Researcher: The target is the regulatory protein ArsR from Thermodesulfobium: MNLDQIIKISNALANDSRFKILQSISSNPKISCTEVIKALDITQPAVSHHLKILNDAGLIEINRKGQYGLCSLNNAVLEDYLKSIQKIFLKK

The starting minibinder is: GLDELLDEFFEDFAEVLDEESAREIVEIFREAVENGELENEDVYRRIDRIAEEAVAREAGGEEAERRLDAALNLIIYAGMKLFSYLDDNQ

Predicted structure:
Amino acid sequence: MNLDQIIKISNALANDSRFKILQSISSNPKISCTEVIKALDITQPAVSHHLKILNDAGLIEINRKGQYGLCSLNNAVLEDYLKSIQKIFLKK
Amino acid sequence: GLDELLDEFFEDFAEVLDEESAREIVEIFREAVENGELENEDVYRRIDRIAEEAVAREAGGEEAERRLDAALNLIIYAGMKLFSYLDDNQ
Repeated sequence: MNLDQIIKISNALANDSRFKILQSISSNPKISCTEVIKALDITQPAVSHHLKILNDAGLIEINRKGQYGLCSLNNAVLEDYLKSIQKIFLKK
Repeated sequence: GLDELLDEFFEDFAEVLDEESAREIVEIFREAVENGELENEDVYRRIDRIAEEAVAREAGGEEAERRLDAALNLIIYAGMKLFSYLDDNQ
């Protein structure tokens, strides 16, 4: 994973609400956008903006199923990020 | 571009609500993007009210709750896509 992608993911994780959103998605695969709002009690535009940031970083995927956006964690991206951090800062 | 995104949103909202309400919602989103107000809660209160009134004209009980939940999902999804549009475009 290149440095630009590492920084993008790091920035996406550096917010209390985004971290909690990611925890909710990890615990509830295919959680809908309205369920995310209910879990965090934050405003609609704030949720939209946080989801955009997480999606742009590749940490989540949002897939339409009918009239719902269903969120899932991108395990491959997260795993690659963790390996990259280990290689850069932790010797083997 | 923006026009293509808004056309997609129109089709989504028209399916859940009705064509007149969908047009009003999409126009509010367009204005919010053009005026730099996509983070303004008042924009979303206006849109929520349109969705609530549209559903109330046509449904009640559990069906009304289902339609409003679907509309709220679409509103959040549309917001996300519009934030991406603003970030990605010149």

Modeller: All structures and outcomes here are a model's predictions, plausible but untested by experiment.

Researcher: Would methionine in place of Ile76, on the binder's fourth helix, mature affinity?

Modeller: No, it erodes predicted affinity. Isoleucine rests against the target's Cys33 and Ile37. Methionine keeps these and reaches Thr34, Gln44 and Val47, so lost contact is no explanation. A stiffer, branched side chain may fit better.

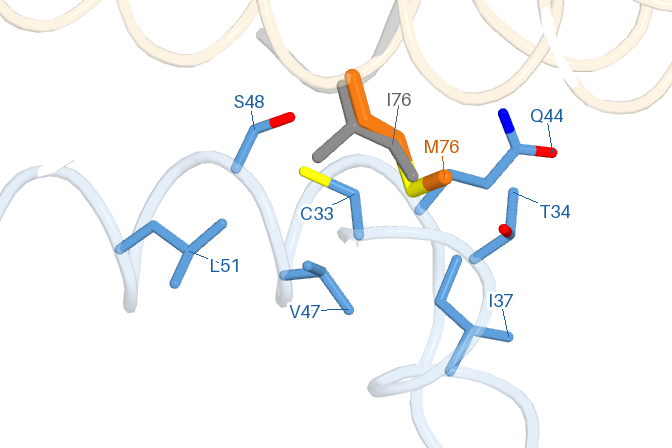
Methionine in place of Ile76 near Cys33 and Ile37, with the old side chain gray, the new orange and target residues blue. Only one of the repeated predictions is pictured each time, with dashes for its possible hydrogen bonds; the text counts only contacts that most of the models share.

Researcher: With methionine in place of Leu74 and glutamine in place of Ser84, both on that helix, is the candidate a better binder?

Modeller: No, it is predicted to be on par. Both original residues only graze the target. Methionine now meets its Gln67 and glutamine hydrogen-bonds to its Asp56, without evident benefit. The starting design remains the reference.

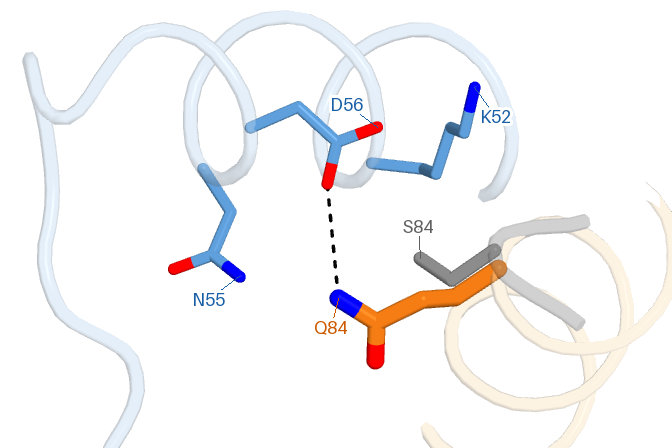
Glutamine in place of Ser84, with the target's Lys52, Asn55 and Asp56.

Researcher: Would tyrosine in place of Leu72 and glutamine in place of Leu74 improve our hit?

Modeller: No, the prediction is a setback. Tyrosine leans on the target's Thr34, which leucine only skims, while the binder's Asp69 loses its packing there. Glutamine remains marginal to the interface. Neither edit can be blamed individually.

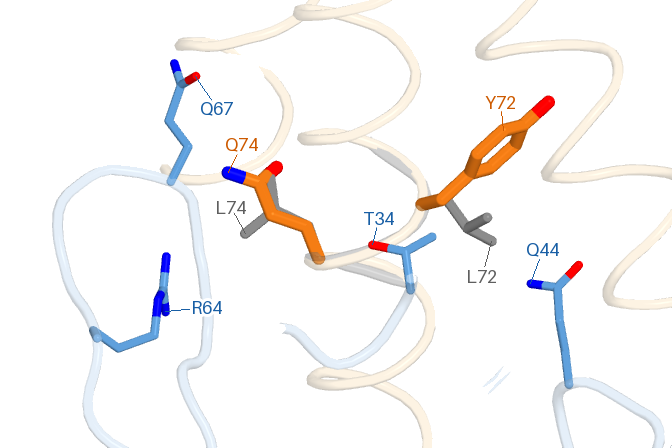
Tyrosine in place of Leu72 and glutamine in place of Leu74, with the target's Thr34, Gln44, Arg64 and Gln67.

Researcher: Is glutamate in place of Asp69, also on the fourth helix, likely to harm binding?

Modeller: No, it is predicted to be neutral. The charge stays, and a hydrogen bond to the target's Tyr68 gives way to one with Thr34, which the binder's Asn73 loses. It looks like an even trade.

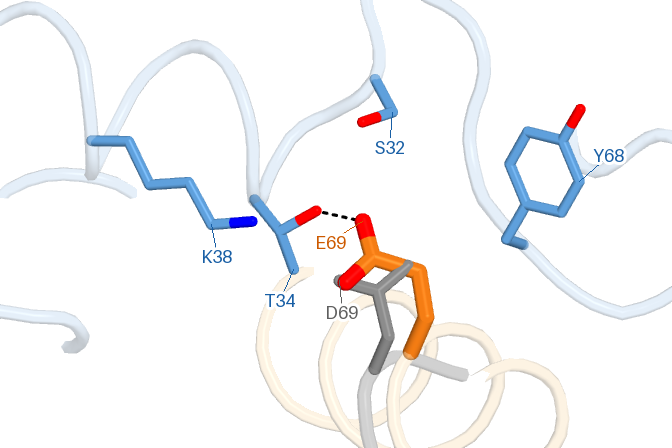
Glutamate in place of Asp69, with the target's Thr34, Lys38 and Tyr68.

Researcher: Does glutamine in place of Gly79, further along that helix, weaken or strengthen the association?

Modeller: It weakens it in the model. Glutamine hydrogen-bonds to the target's Ser48, which glycine hardly reaches, but the binder's Met80 loses contact with Ser48, and Asp69 its packing against Thr34. The added bulk may nudge the helix away.

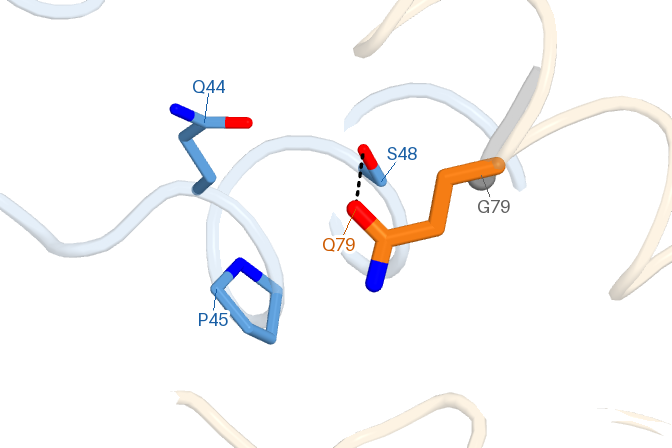
Glutamine in place of Gly79, with the target's Gln44, Pro45 and Ser48.

Researcher: True or false: with asparagine in place of Asp69, the candidate binds less well than the reference.

Modeller: True, as predicted. Asparagine gives up the hydrogen bond to the target's Tyr68 and only brushes Thr34. Since glutamate is tolerated, negative charge probably matters here, near the target's Lys38.

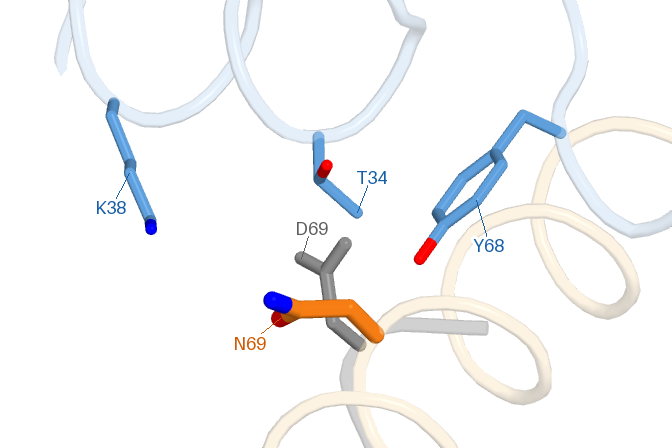
Asparagine in place of Asp69, with the target's Thr34, Lys38 and Tyr68.

Researcher: Would arginine in place of Glu41, on the third helix, and glutamine in place of Ile76 mature affinity?

Modeller: No, predicted affinity falls sharply. Arginine extends from the target's Thr43 to Pro45, and glutamine adds hydrogen bonds to Gln44 and Ser48, but the binder's Asp69 and Asn73 lose contacts with Thr34. Putting an amide against hydrophobic Ile37 may be costly, though the charge reversal could also contribute.

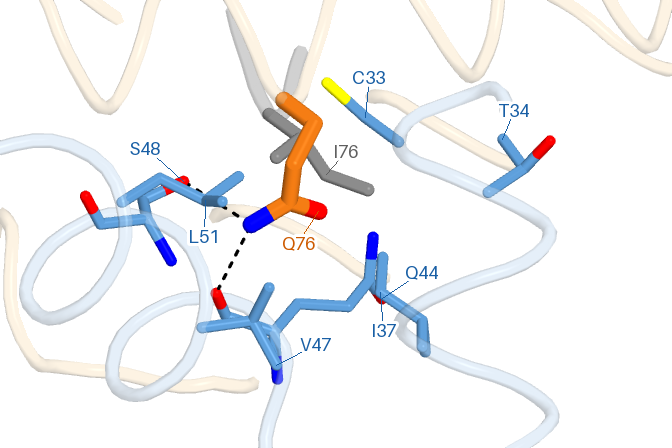
Glutamine in place of Ile76, with the target's Cys33, Ile37, Gln44 and Ser48.

Researcher: Do tryptophan in place of Glu41 and leucine in place of Phe83, on the fourth helix, make a better binder?

Modeller: No, a poorer one is predicted. Tryptophan adds contact with the target's Pro45. Phenylalanine spans its Ser48, His49 and Lys52, whereas the smaller leucine misses Ser48. That gap may matter, but the edits' effects cannot be separated.

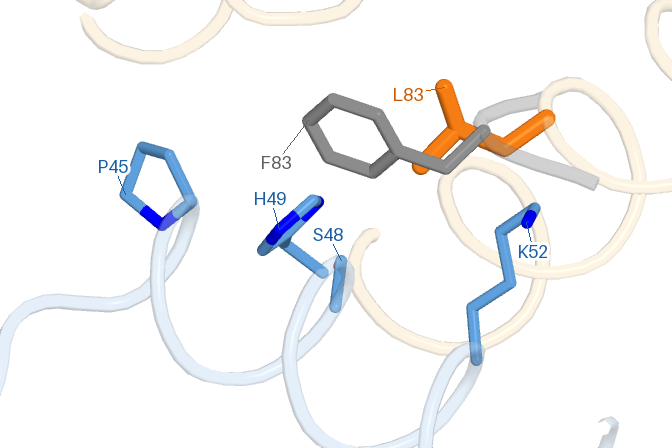
Leucine in place of Phe83, with the target's Ser48, His49 and Lys52.

Researcher: Would phenylalanine in place of Met80, on the fourth helix, improve our hit?

Modeller: Yes, a predicted improvement, and this becomes the reference. The ring keeps methionine's contacts with the target's Leu51, Lys52 and Ile62, and exchanges Ser48 for Asn55. A broad, rigid ring probably covers this largely nonpolar patch better.

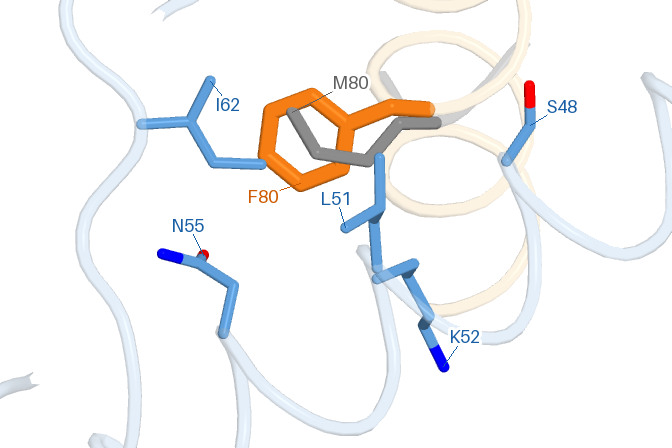
Phenylalanine in place of Met80, with the target's Leu51, Lys52, Asn55 and Ile62.

Researcher: Is asparagine in place of Asp48, on the third helix, likely to harm binding?

Modeller: No, it is predicted to help, and joins Phe80 in the reference. Both side chains hydrogen-bond to the target's Gln44, so contacts do not explain the gain. A neutral amide may shed water more easily than a charged group.

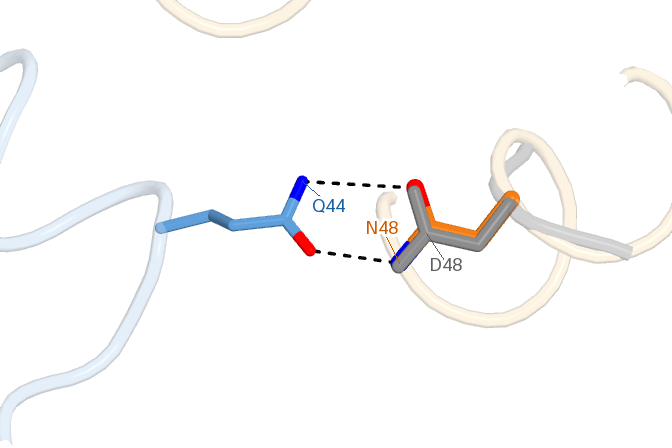
Asparagine in place of Asp48, with the target's Gln44.

Researcher: Does tryptophan in place of Asp87, late in the fourth helix, weaken or strengthen the association?

Modeller: The modelled association is much weaker. Tryptophan still lies against the target's Lys52 but cannot form aspartate's salt bridge. That pairing seems to outweigh any repulsion between aspartate and the target's nearby Asp56.

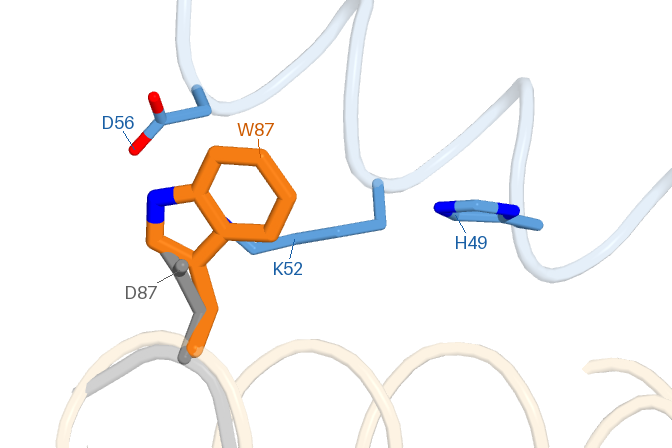
Tryptophan in place of Asp87, with the target's His49, Lys52 and Asp56.

Researcher: True or false: with valine in place of Ala70 and asparagine in place of Leu74, both on the fourth helix, the candidate binds less well.

Modeller: False; it is predicted to bind better, and the reference takes both edits. Valine reaches the target's Tyr68 as well as Gln67, while asparagine swaps leucine's contact with Gln67 for a hydrogen bond to Arg64. The binder's Glu15 and Arg66 also engage Gln67 as Val16 leaves it. Either edit, or both, could be responsible.

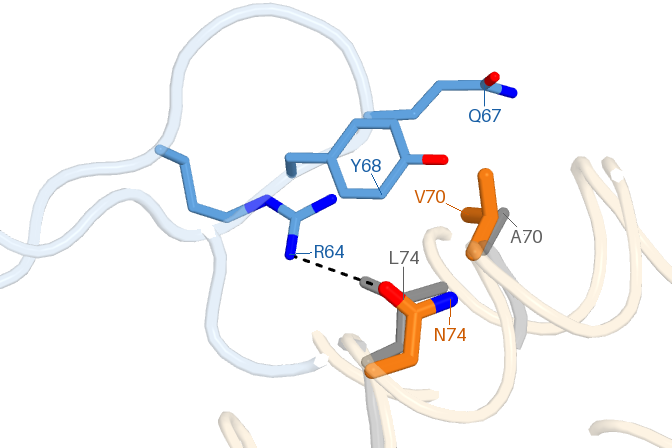
Valine in place of Ala70 and asparagine in place of Leu74, with the target's Arg64, Gln67 and Tyr68.

Researcher: Would asparagine in place of Gly79 mature affinity?

Modeller: No, it erodes predicted affinity severely. Asparagine presses against the target's Ser48, and no lost contact accounts for the drop. Taken with the glutamine result, this suggests little room for a side chain.

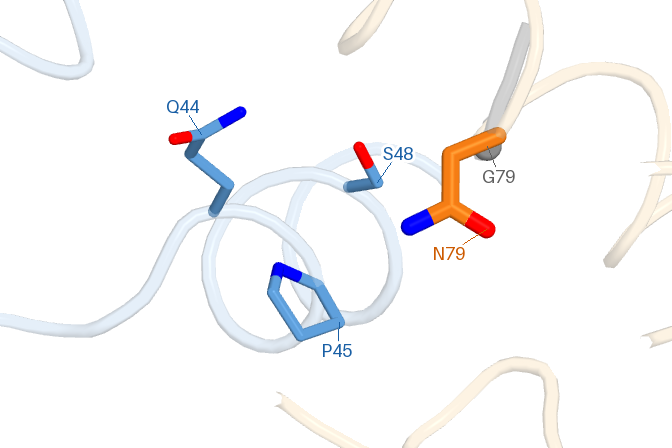
Asparagine in place of Gly79, with the target's Gln44, Pro45 and Ser48.

Researcher: Does methionine in place of Leu72 make a better binder than the reference?

Modeller: No, they are on par in the prediction, so leucine stays. In this reference it nestles against the target's Thr34, Ile37 and Gln44, and the similarly hydrophobic methionine does the same.

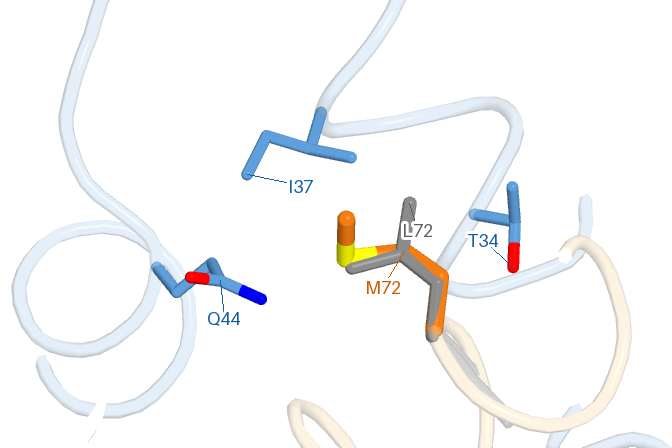
Methionine in place of Leu72, with the target's Thr34, Ile37 and Gln44.

Researcher: Would asparagine in place of Tyr44, on the third helix, and tyrosine in place of Phe83 improve our hit?

Modeller: No, a predicted setback. Asparagine gains a hydrogen bond to the target's Gln44 and still touches Pro45, but without an aromatic face. The new tyrosine keeps phenylalanine's contacts. This candidate alone cannot show which edit hurts.

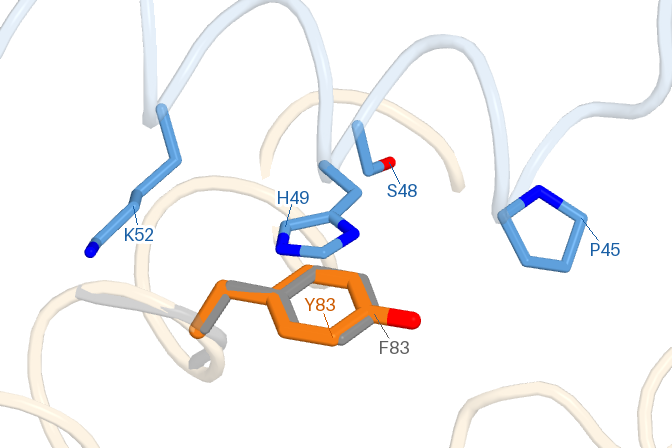
Tyrosine in place of Phe83, with the target's Pro45, Ser48, His49 and Lys52.

Researcher: Is tyrosine in place of Phe83, by itself, likely to harm binding?

Modeller: No, it is predicted to be neutral, and phenylalanine stays. Either ring spans the target's Ser48, His49 and Lys52. The previous setback therefore probably comes from replacing Tyr44, whose ring suits the target's Pro45.

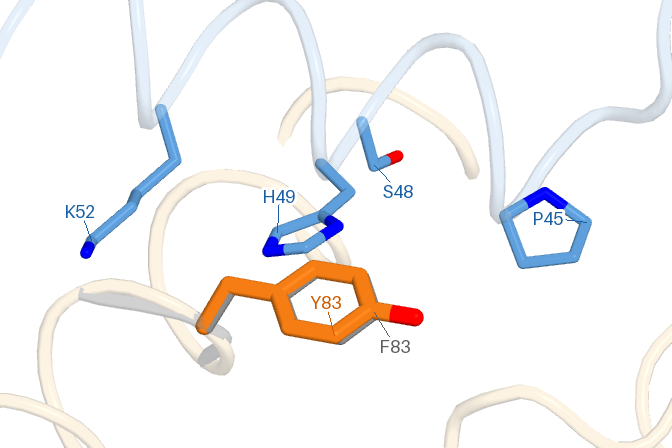
Tyrosine in place of Phe83, with the target's Ser48, His49 and Lys52.

Researcher: Which design is best overall?

Modeller: The reference carrying Asn48, Val70, Asn74 and Phe80, which is predicted to bind far better than the start and has a confidently modelled interface: GLDELLDEFFEDFAEVLDEESAREIVEIFREAVENGELENEDVYRRINRIAEEAVAREAGGEEAERRLDVALNNIIYAGFKLFSYLDDNQ

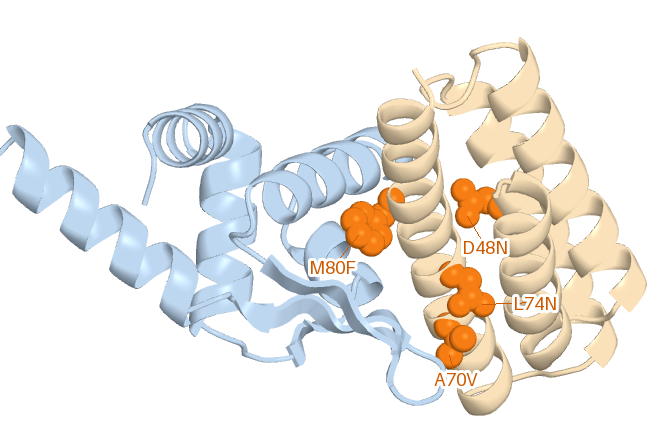
The final complex, with the target pale blue, the binder pale orange and side chains that differ from the start as orange spheres.

Researcher: What does this target want from a binder?

Modeller: The predictions favor a fourth helix with a hydrophobic face: isoleucine at 76 against the target's Cys33 and Ile37, leucine or methionine at 72, phenylalanine at 80 over Leu51 and Ile62, and phenylalanine or tyrosine at 83 beside His49. Around these they favor an acid at 69 near the target's Lys38, aspartate at 87 for Lys52, and valine at 70 together with asparagine at 74 facing Tyr68 and Arg64. On the third helix, they prefer tyrosine at 44 against the target's Pro45 and asparagine at 48 for Gln44.

They argue against amide side chains at Gly79, removing the charge at 69 or 87, and lengthening Ile76. Added contacts and hydrogen bonds alone do not reliably improve predicted binding.